# Designing a minibinder for a cupin protein

The target, a quercetin dioxygenase-like cupin family protein from Actinomycetes: MTYSPGPHDLTALTRTTLAAALDDPHGRHGDLLLRDGHLRQSIIALKSGAKLADHNAPPAATLQVLLGAVDVTAGSGADLHLEQGQLVQLTKERHGVTAREDSVFLLTTVTGVEEEGHGG

The starting binder, 76 residues long: LPPLTPEERRLKLRYDHAFYDAFMAWLIKDGTVKPSEAQKQAVLDALLASLPPEGRRAILEHPAVFDALWRKYSGN

In silico complex, binder last:
């Protein structure tokens, strides 16, 4: 399984990913754009009102809004409102994403590093 | 649940990224807050399909590894 290192045209991908989400029964679409060892970057589109269900983030993650506006909901109760051009570091706790309008965001994650704390 | 063995902990780390890829693809496509056992099985099937033969054997021989990864990312 091989993924292209790019270049990836995020402007064009924003348009095509949103179009696919608008055609989807759940109003969601995404693609994993690159995998470089522990690093992942995915583009994700949500139709207005659509949600990415609550889940736990990897040890490191960021969310960057390419189009629209989203709310990031955390189990601890503090919602984050993000608009186009804004970037946030995601906490490791459980959270979800709700689109306030038709939205596209870039999710960057680092996986496979949780074991450094297990010995305790 | 019993703690993972040292080998299981190593496998959990080794297959974390492949699990995450399968999990996120499912979450975007079909994900729900309270996934069913069938949805959990679909993620396992996607993971196994993504792995070379030695990875498939490792995951199948150590079901506690998949269960731990599922709990890690789904919170369930």
């Amino acid at each position: 399984m091989t993924y292209s290192p790019g270049p990836h045209d995020l402007t064009a991908l924003t348009r095509t990913t949103l179009a696919a989400a608008l055609d989807d029964p759940h109003g969601r679409h995404g693609d994993l754009l690159l995998r470089d060892g522990h690093l992942r970057q995915s583009i994700i589109a949500l139709k207005s009102g659509a949600k990415l269900a609550d889940h736990n983030a990897p040890p490191a993650a960021t969310l960057q809004v390419l189009l629209g506006a989203v709310d990031v909901t955390a189990g601890s109760g503090a919602d984050l409102h993000l608009e186009q051009g804004q970037l946030v570091q995601l906490t490791k706790e459980r959270h979800g994403v709700t689109a306030r309008e038709d939205s596209v965001f870039l999710l960057t994650t680092v996986t496979g590093v949780e074991e450094e704390g297990h010995g305790g | 649940l019993p703690p993972l063995t040292p080998e299981e902990r190593r496998l959990k780390l080794r297959y974390d990224h492949a699990f995450y890829d399968a999990f996120m693809a499912w979450l975007i496509k079909d994900g729900t807050v309270k996934p069913s056992e069938a949805q959990k099985q679909a993620v396992l099937d996607a993971l196994l399909a993504s792995l070379p033969p030695e990875g498939r054997r490792a995951i199948l021989e150590h079901p506690a590894v998949f269960d731990a990864l599922w709990r890690k990312y789904s919170g369930n």

The target's site combines basic residues (R28, R35, R40, K51, R94), nonpolar ones (I44, L52, P58) and a loop running from T111 to the acidic E114 and E115. The binder meets it mainly with helix 1, the following loop and helix 4. All structures and changes in binding described here come from computer predictions, with no laboratory measurement behind them.

## Step 1

Q: What happens when the binder takes the mutations L27→F and I28→Q?

A: Predicted affinity decreases sharply. In the starting helix 1, L27 rests against target L52 and H55, and I28 against target R28, H29, G30 and I44. The variant cannot be placed reliably, so a poor fit for the bulkier ring or the polar amide is only an inference.

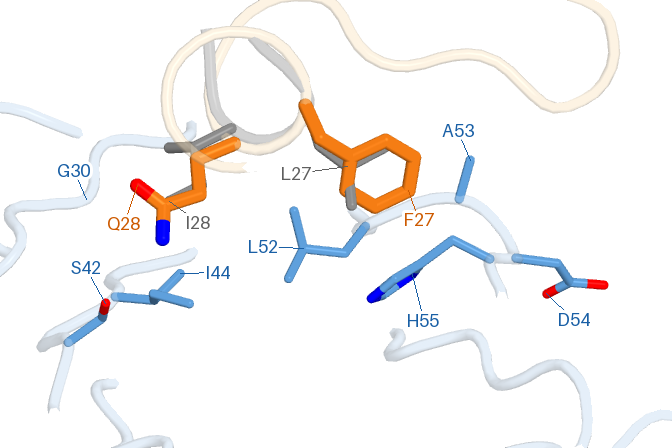
L27→F and I28→Q near target I44, L52 and H55, with old side chains in gray, new ones in orange and target residues in blue. These views use one predicted model apiece and draw its polar contacts as dashes; the text counts only contacts that most of the models share.

## Step 2

Q: How does the starting design respond to R9→G and G75→A?

A: The pair is predicted to be harmless, but brings no gain and is not kept. Position 9 has no lasting contact either way. A75 settles against target D54 and R94, where glycine only grazes the site, so added contact need not mean improvement.

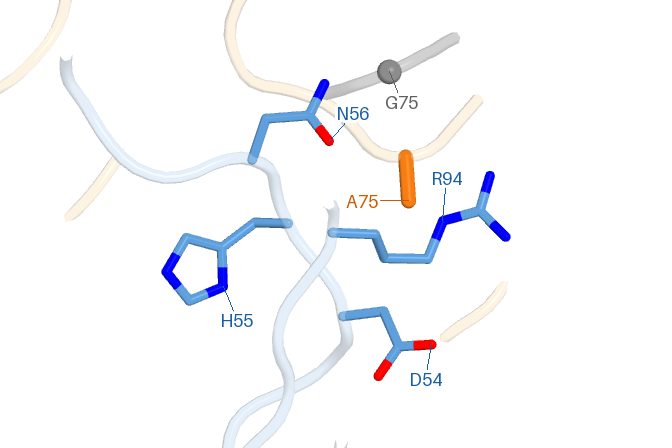
G75→A beside target D54, N56 and R94.

## Step 3

Q: What about K12→E with L27→Y?

A: This is computed to be strongly unfavorable. Position 12 stays off the interface. Y27 keeps leucine's neighbors and adds hydrogen bonds to target H55 and the backbone of target A53. These contacts do not explain the loss, though the larger ring may be hard to accommodate.

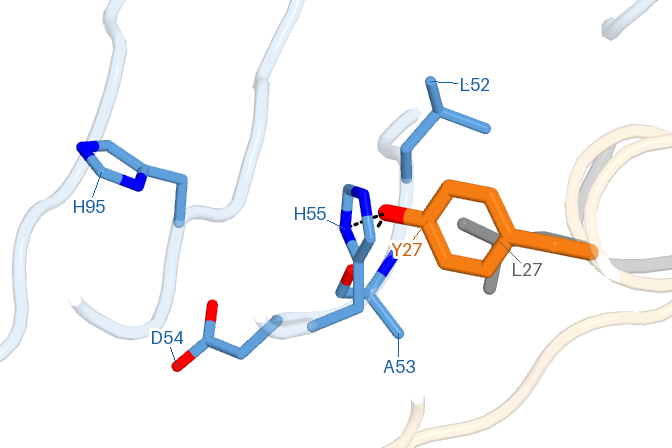
L27→Y among target L52, A53 and H55.

## Step 4

Q: What do H17→L and A18→P do in helix 1?

A: Predicted affinity increases, making this the best design so far. Like histidine, L17 lies against target R40, and it also reaches target H38. Binder D16 and Y73 gain hydrogen bonds to target T111. Position 18 makes no steady contact, but proline could reshape the helix, so neither mutation can take sole credit.

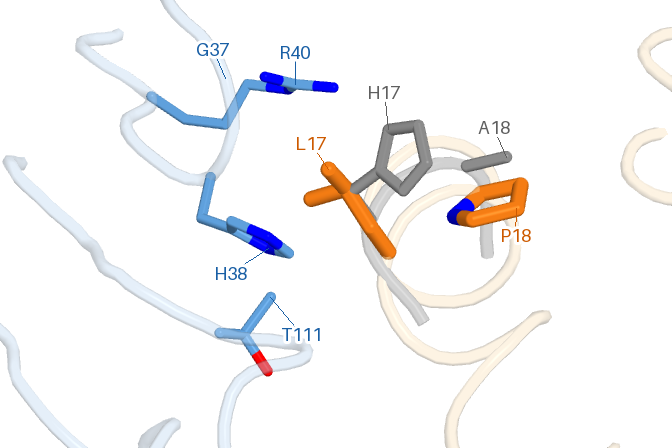
H17→L and A18→P with target H38, R40 and T111.

## Step 5

Q: With L17 and P18 carried forward, how do R9→N and D21→Y fare?

A: They are predicted to destabilize the complex greatly, and no dependable binding arrangement emerges. Binder R9 has no steady partner, whereas D21 forms salt bridges with target R35 and R40. Replacing that small acid with a large neutral ring is the likelier cause.

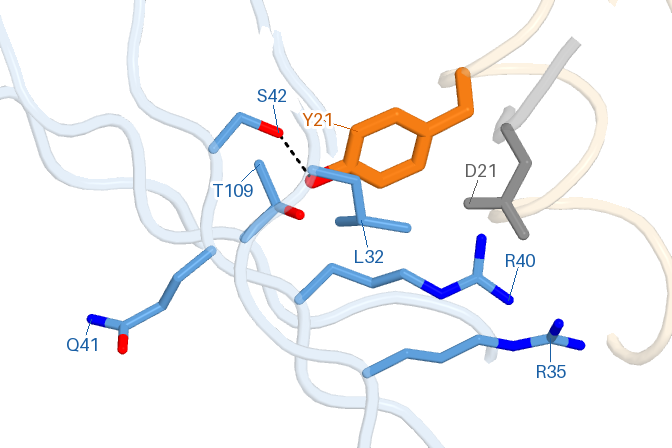
D21→Y near target L32, R35 and R40.

## Step 6

Q: What comes of adding glutamates, R9→E and L13→E?

A: Predicted affinity decreases. Position 9 remains out of contact. L13 lies along target G112, V113 and E114, but E13 loses that packing and puts its negative charge near target E114. Repulsion and lost nonpolar contact may both contribute.

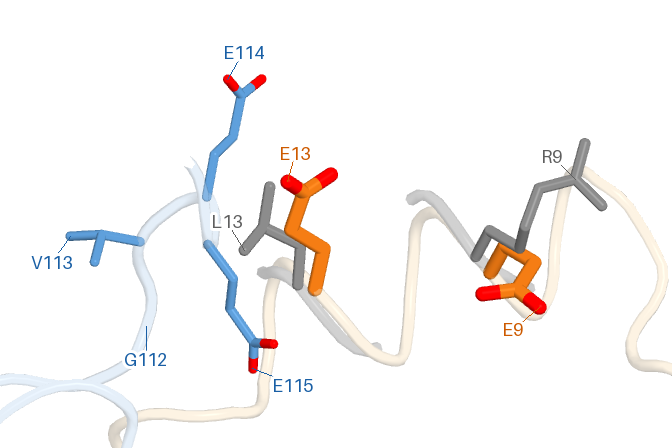
L13→E and R9→E with the target loop from G112 to E115.

## Step 7

Q: How do K29→N and T32→M affect the end of helix 1 and its loop?

A: The pair is predicted to be very harmful. The backbone of K29 hydrogen-bonds to target R28, while N29 only skims that region. Position 32 is marginal as either residue. Binder Y20 gains a hydrogen bond to target T109, which apparently cannot offset the disturbed helix end.

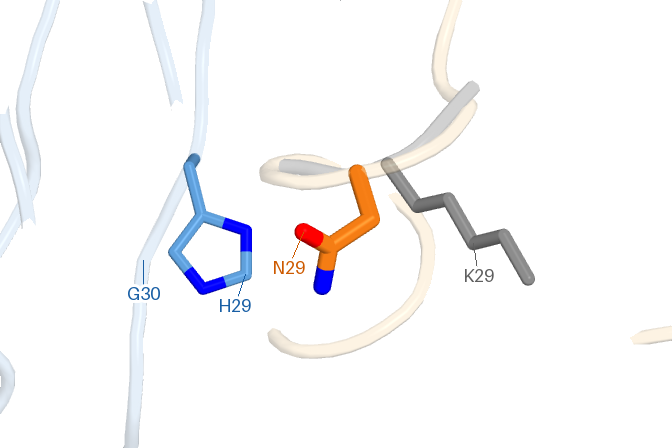
K29→N near target H29 and G30.

## Step 8

Q: What is the effect of D21→E together with D30→A?

A: Predicted affinity decreases steeply, and the binder's placement becomes uncertain. Glutamate retains the charge that pairs with target R35 and R40, so side-chain length may matter too. However, D30, which only brushes target H26 and R28, could be supporting the helix end.

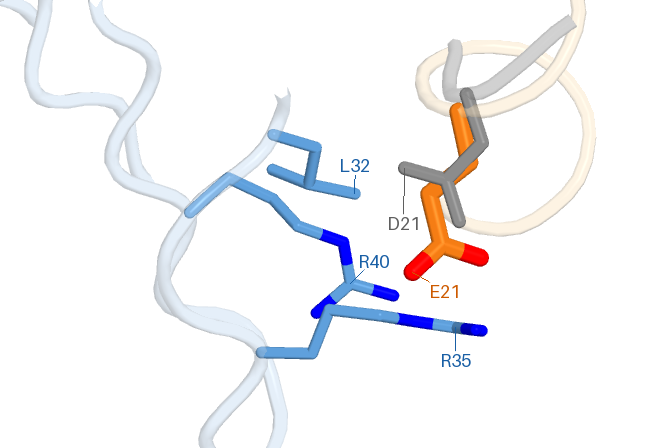
D21→E, overlaid on the earlier design's pose, near target R35 and R40.

## Step 9

Q: What follows from Y20→M and V33→Y?

A: The change is computed to be highly unfavorable. Y20 spans target P58, T109 and T111, and methionine no longer reaches target T109. Y33 leans on target D54, which valine hardly meets. A broad ring may suit position 20 better, although bulk at 33 could also hurt.

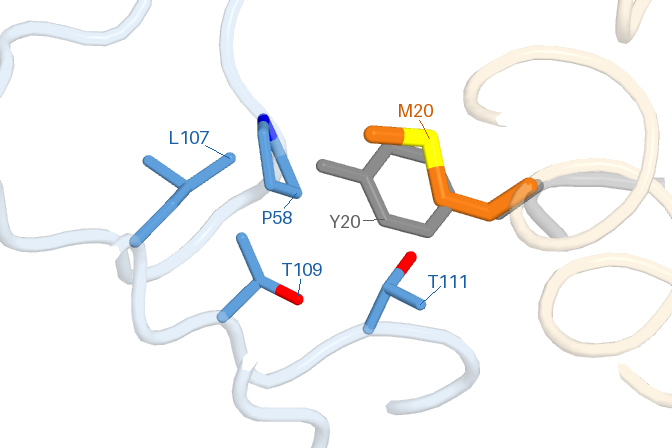
Y20→M facing target P58, T109 and T111.

## Step 10

Q: Where do D30→P and R71→E lead?

A: They are predicted to destabilize the complex severely. Position 71 stays at the fringe, near target N56. Unlike aspartate, P30 presses on target D24 and H29, but the backbones of binder I28 and G31 lose their hydrogen bonds to target R28. Proline plausibly distorts this turn.

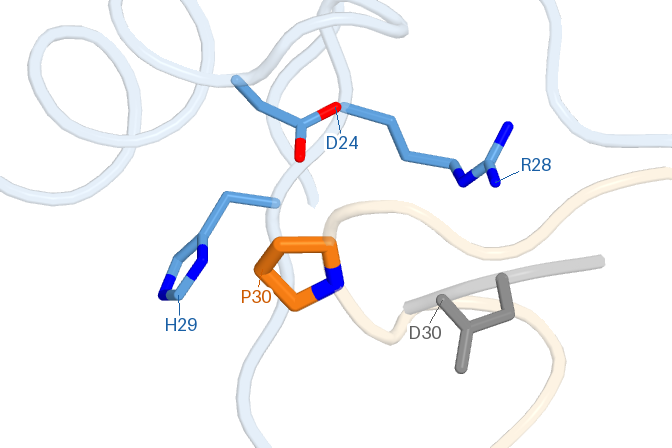
D30→P near target D24, R28 and H29, with the old binder overlaid on the new pose.

## Step 11

Q: Suppose the mutations are D21→L and I28→E. What then?

A: Predicted affinity decreases greatly, leaving no trustworthy pose. Leucine cannot reproduce the salt bridges from D21 to target R35 and R40, and glutamate brings charge where I28 meets target H29 and the nonpolar target I44. Either mismatch could be responsible.

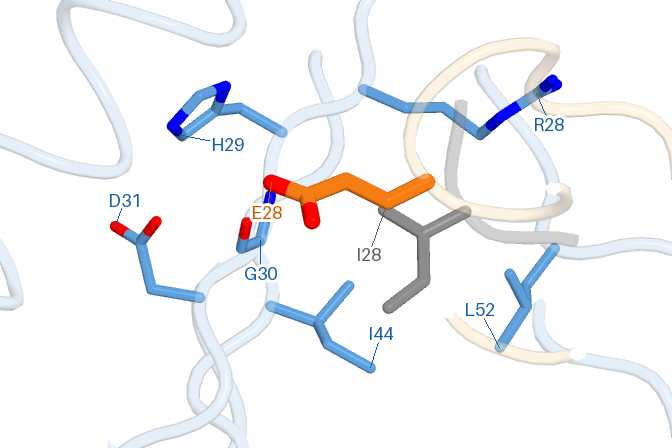
I28→E, superimposed on the earlier design's pose, near target R28, H29 and I44.

## Step 12

Q: How does the design take L17→P with Y20→F?

A: The combination is predicted to be very harmful, and its contacts are too uncertain to read. Proline replaces the leucine lying on target H38 and R40 and may bend the helix. Phenylalanine removes the hydroxyl from the ring beside target P58, T109 and T111. This step cannot separate the effects.

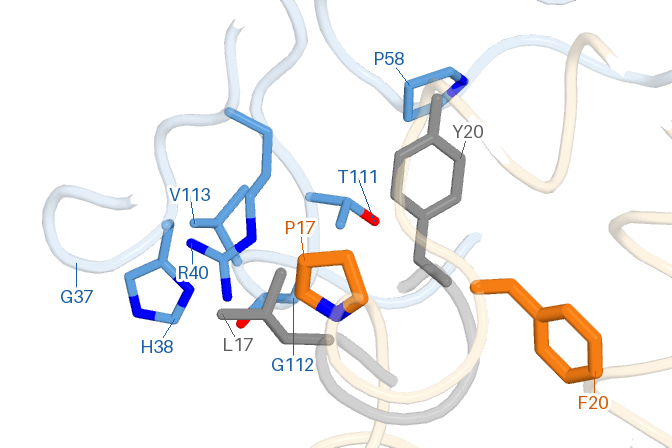
Y20→F and L17→P, placed on the earlier design's pose, with target H38, R40, P58 and T111.

## Step 13

Q: What do the aspartates in V33→D and S74→D bring?

A: They are predicted to stabilize the complex, and both join the best design so far. The old residues scarcely reach the target. D33 forms a salt bridge with target K51 and hydrogen-bonds to the backbone of target D54, despite their like charges. D74 forms a salt bridge with target R94, which also bonds to both new residues' backbones. Matching this basic patch probably explains the gain.

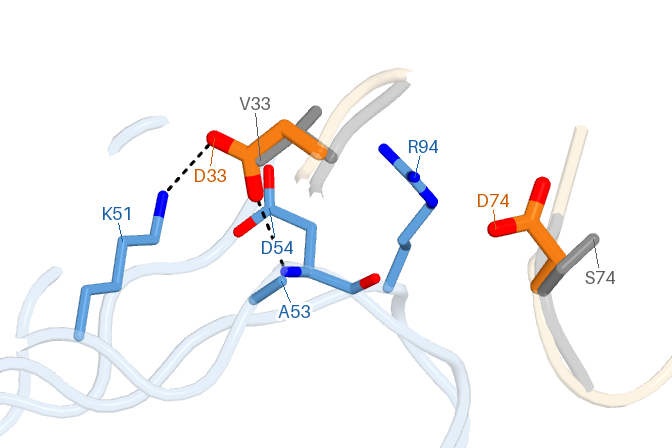
V33→D and S74→D with target K51, D54 and R94.

## Step 14

Q: From this design, what do L27→V and D33→G do?

A: Predicted affinity decreases sharply. V27 keeps target L52 and gains a backbone hydrogen bond to target R28, but loses leucine's contact with target A53 and H55. G33 gives up the bonds to target K51, D54 and R94, and binder D74 loses its salt bridge. Both replacements may simply be too short.

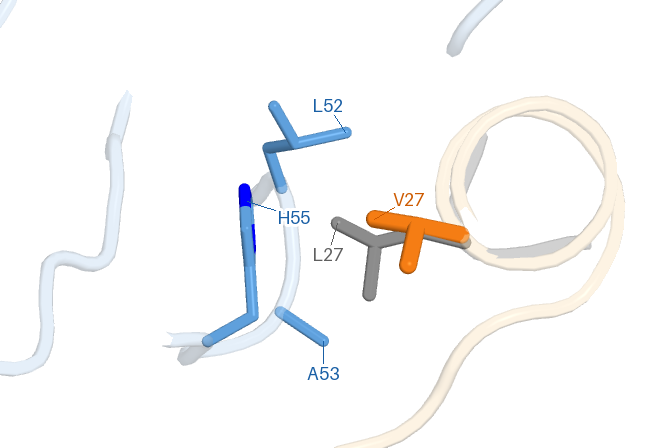
L27→V beside target L52, A53 and H55.

## Step 15

Q: What if helix 4 trades charges for nonpolar side chains, with K72→I and D74→L?

A: The trade is computed to be unfavorable. Backbone hydrogen bonds to target N56 and R94 survive, but the salt bridges from K72 to target E115 and from D74 to target R94 vanish. Binder D33 also loses its bond to target R94. Charge at one or both positions seems useful.

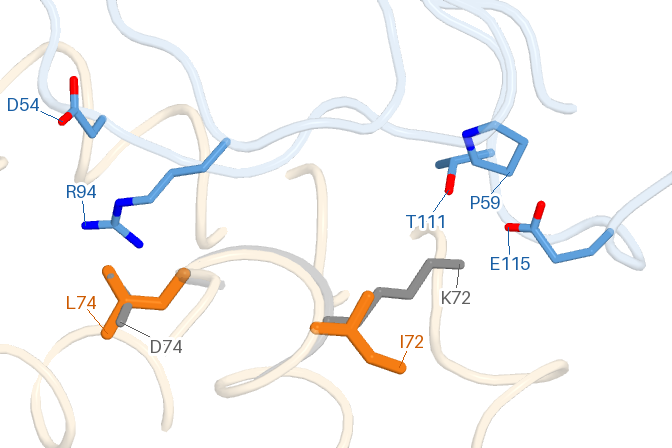
K72→I and D74→L with target P59, R94 and E115.

## Step 16

Q: How do L17→D and D74→Q compare with the best design so far?

A: Predicted affinity is essentially unchanged, and neither is kept. D17 exchanges contact with target R40 for hydrogen bonds to target H38, T111 and G112, while binder D16 and Y73 lose theirs to target T111. Q74 keeps the backbone bond to target R94 without the salt bridge. Gains and losses may cancel.

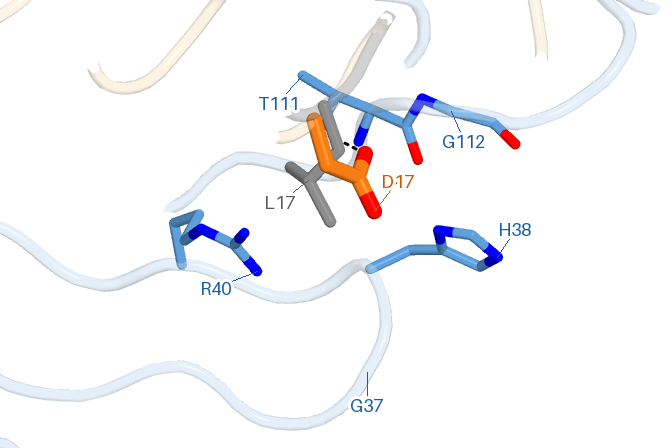
L17→D among target H38, R40, T111 and G112.

## Step 17

Q: And L17→P paired with D74→S?

A: This is predicted to be harmless, with no gain to carry forward. P17 contacts target T111 and G112 in place of target R40, and S74 retains only the backbone bond to target R94. Proline's tolerance here casts suspicion on Y20→F in step 12, though the surrounding sequence differs.

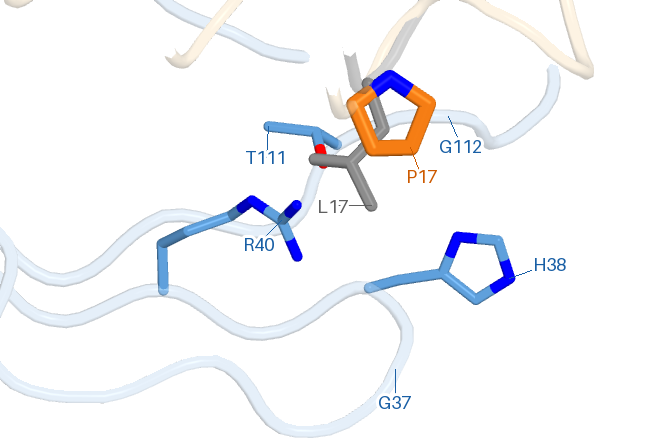
L17→P near target R40, T111 and G112.

## Step 18

Q: What results from D30→P with K72→F?

A: The pair is computed to be strongly unfavorable. P30 remains peripheral, yet binder G31 loses its backbone bond to target R28, as in step 10. F72 holds its backbone bond to target N56 but cannot form lysine's salt bridge with target E115. Both losses may count.

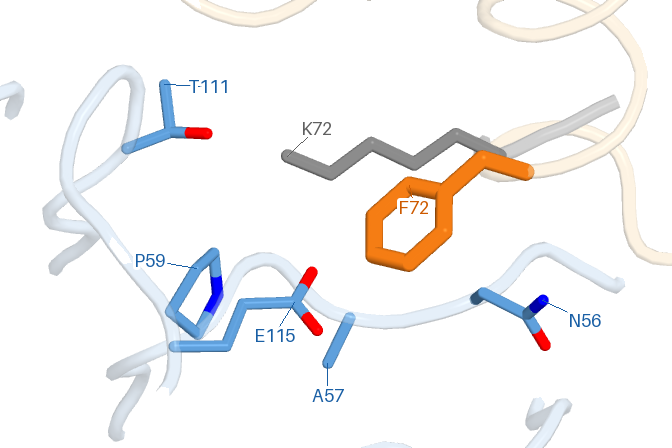
K72→F beside target N56, P59 and E115.

## Step 19

Q: What do the aromatic rings of K29→W and G75→Y do?

A: They are predicted to destabilize the complex greatly. W29 loses the backbone bond to target R28, as N29 does in step 7. Y75 gains one to target N56, which glycine only grazes, while binder D33 loses its bond to target R94. A disturbed helix end is again plausible but unproven.

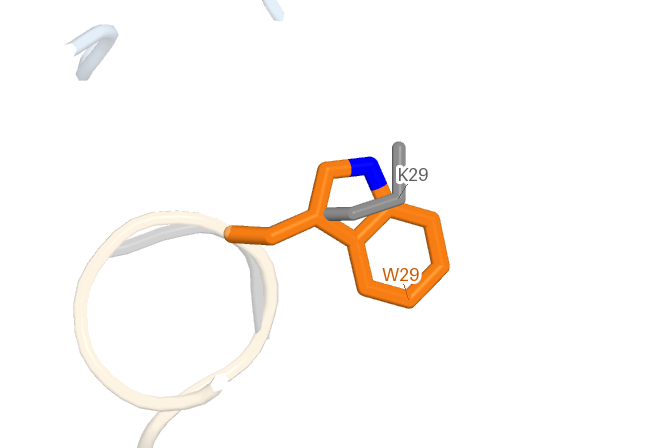
K29→W, with no target residue near enough to draw.

## What this target wants from a binder

The best design overall comes from step 13. It carries H17→L, A18→P, V33→D and S74→D, and its predicted binding is far better than the starting design's.

Its sequence: LPPLTPEERRLKLRYDLPFYDAFMAWLIKDGTDKPSEAQKQAVLDALLASLPPEGRRAILEHPAVFDALWRKYDGN

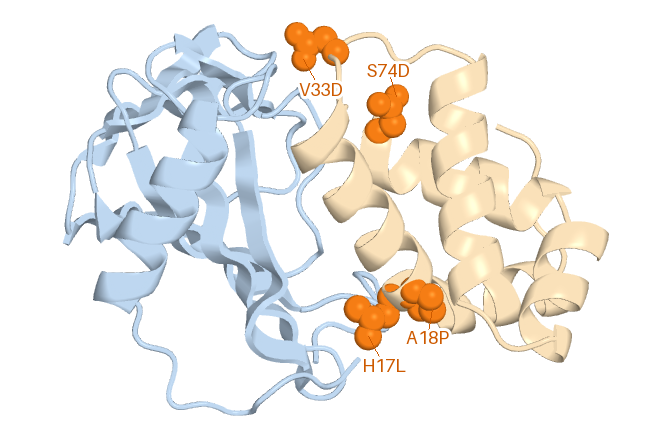
The final complex, with the target in pale blue, the binder in pale orange and side chains changed from the start as orange spheres.

Along binder helix 1, the predictions favor nonpolar side chains of fitting size: L13 against the target loop at V113, L27 on target L52 and H55, and I28 by target I44. Binder Y20 spreads its ring over target P58, T109 and T111, with binder D16 and Y73 bonding to that last threonine. Variants with larger or smaller residues at 27 all fare much worse, although mutations always come in pairs, so single-position lessons remain inferences.

The predictions also favor complementary charges: aspartate at 21 for target R35 and R40, aspartate at 33 for target K51, and lysine at 72 for target E115. Binder positions 17 and 74 look more forgiving. Position 74 keeps its backbone bond to target R94 with several side chains, and its salt bridge appears dispensable.

The changes to avoid, by these predictions, are an acid at 13 beside target E114, a polar residue at 28, replacement of binder Y20 or D21, and mutations at 29 or 30 that loosen the binder backbone's hold on target R28.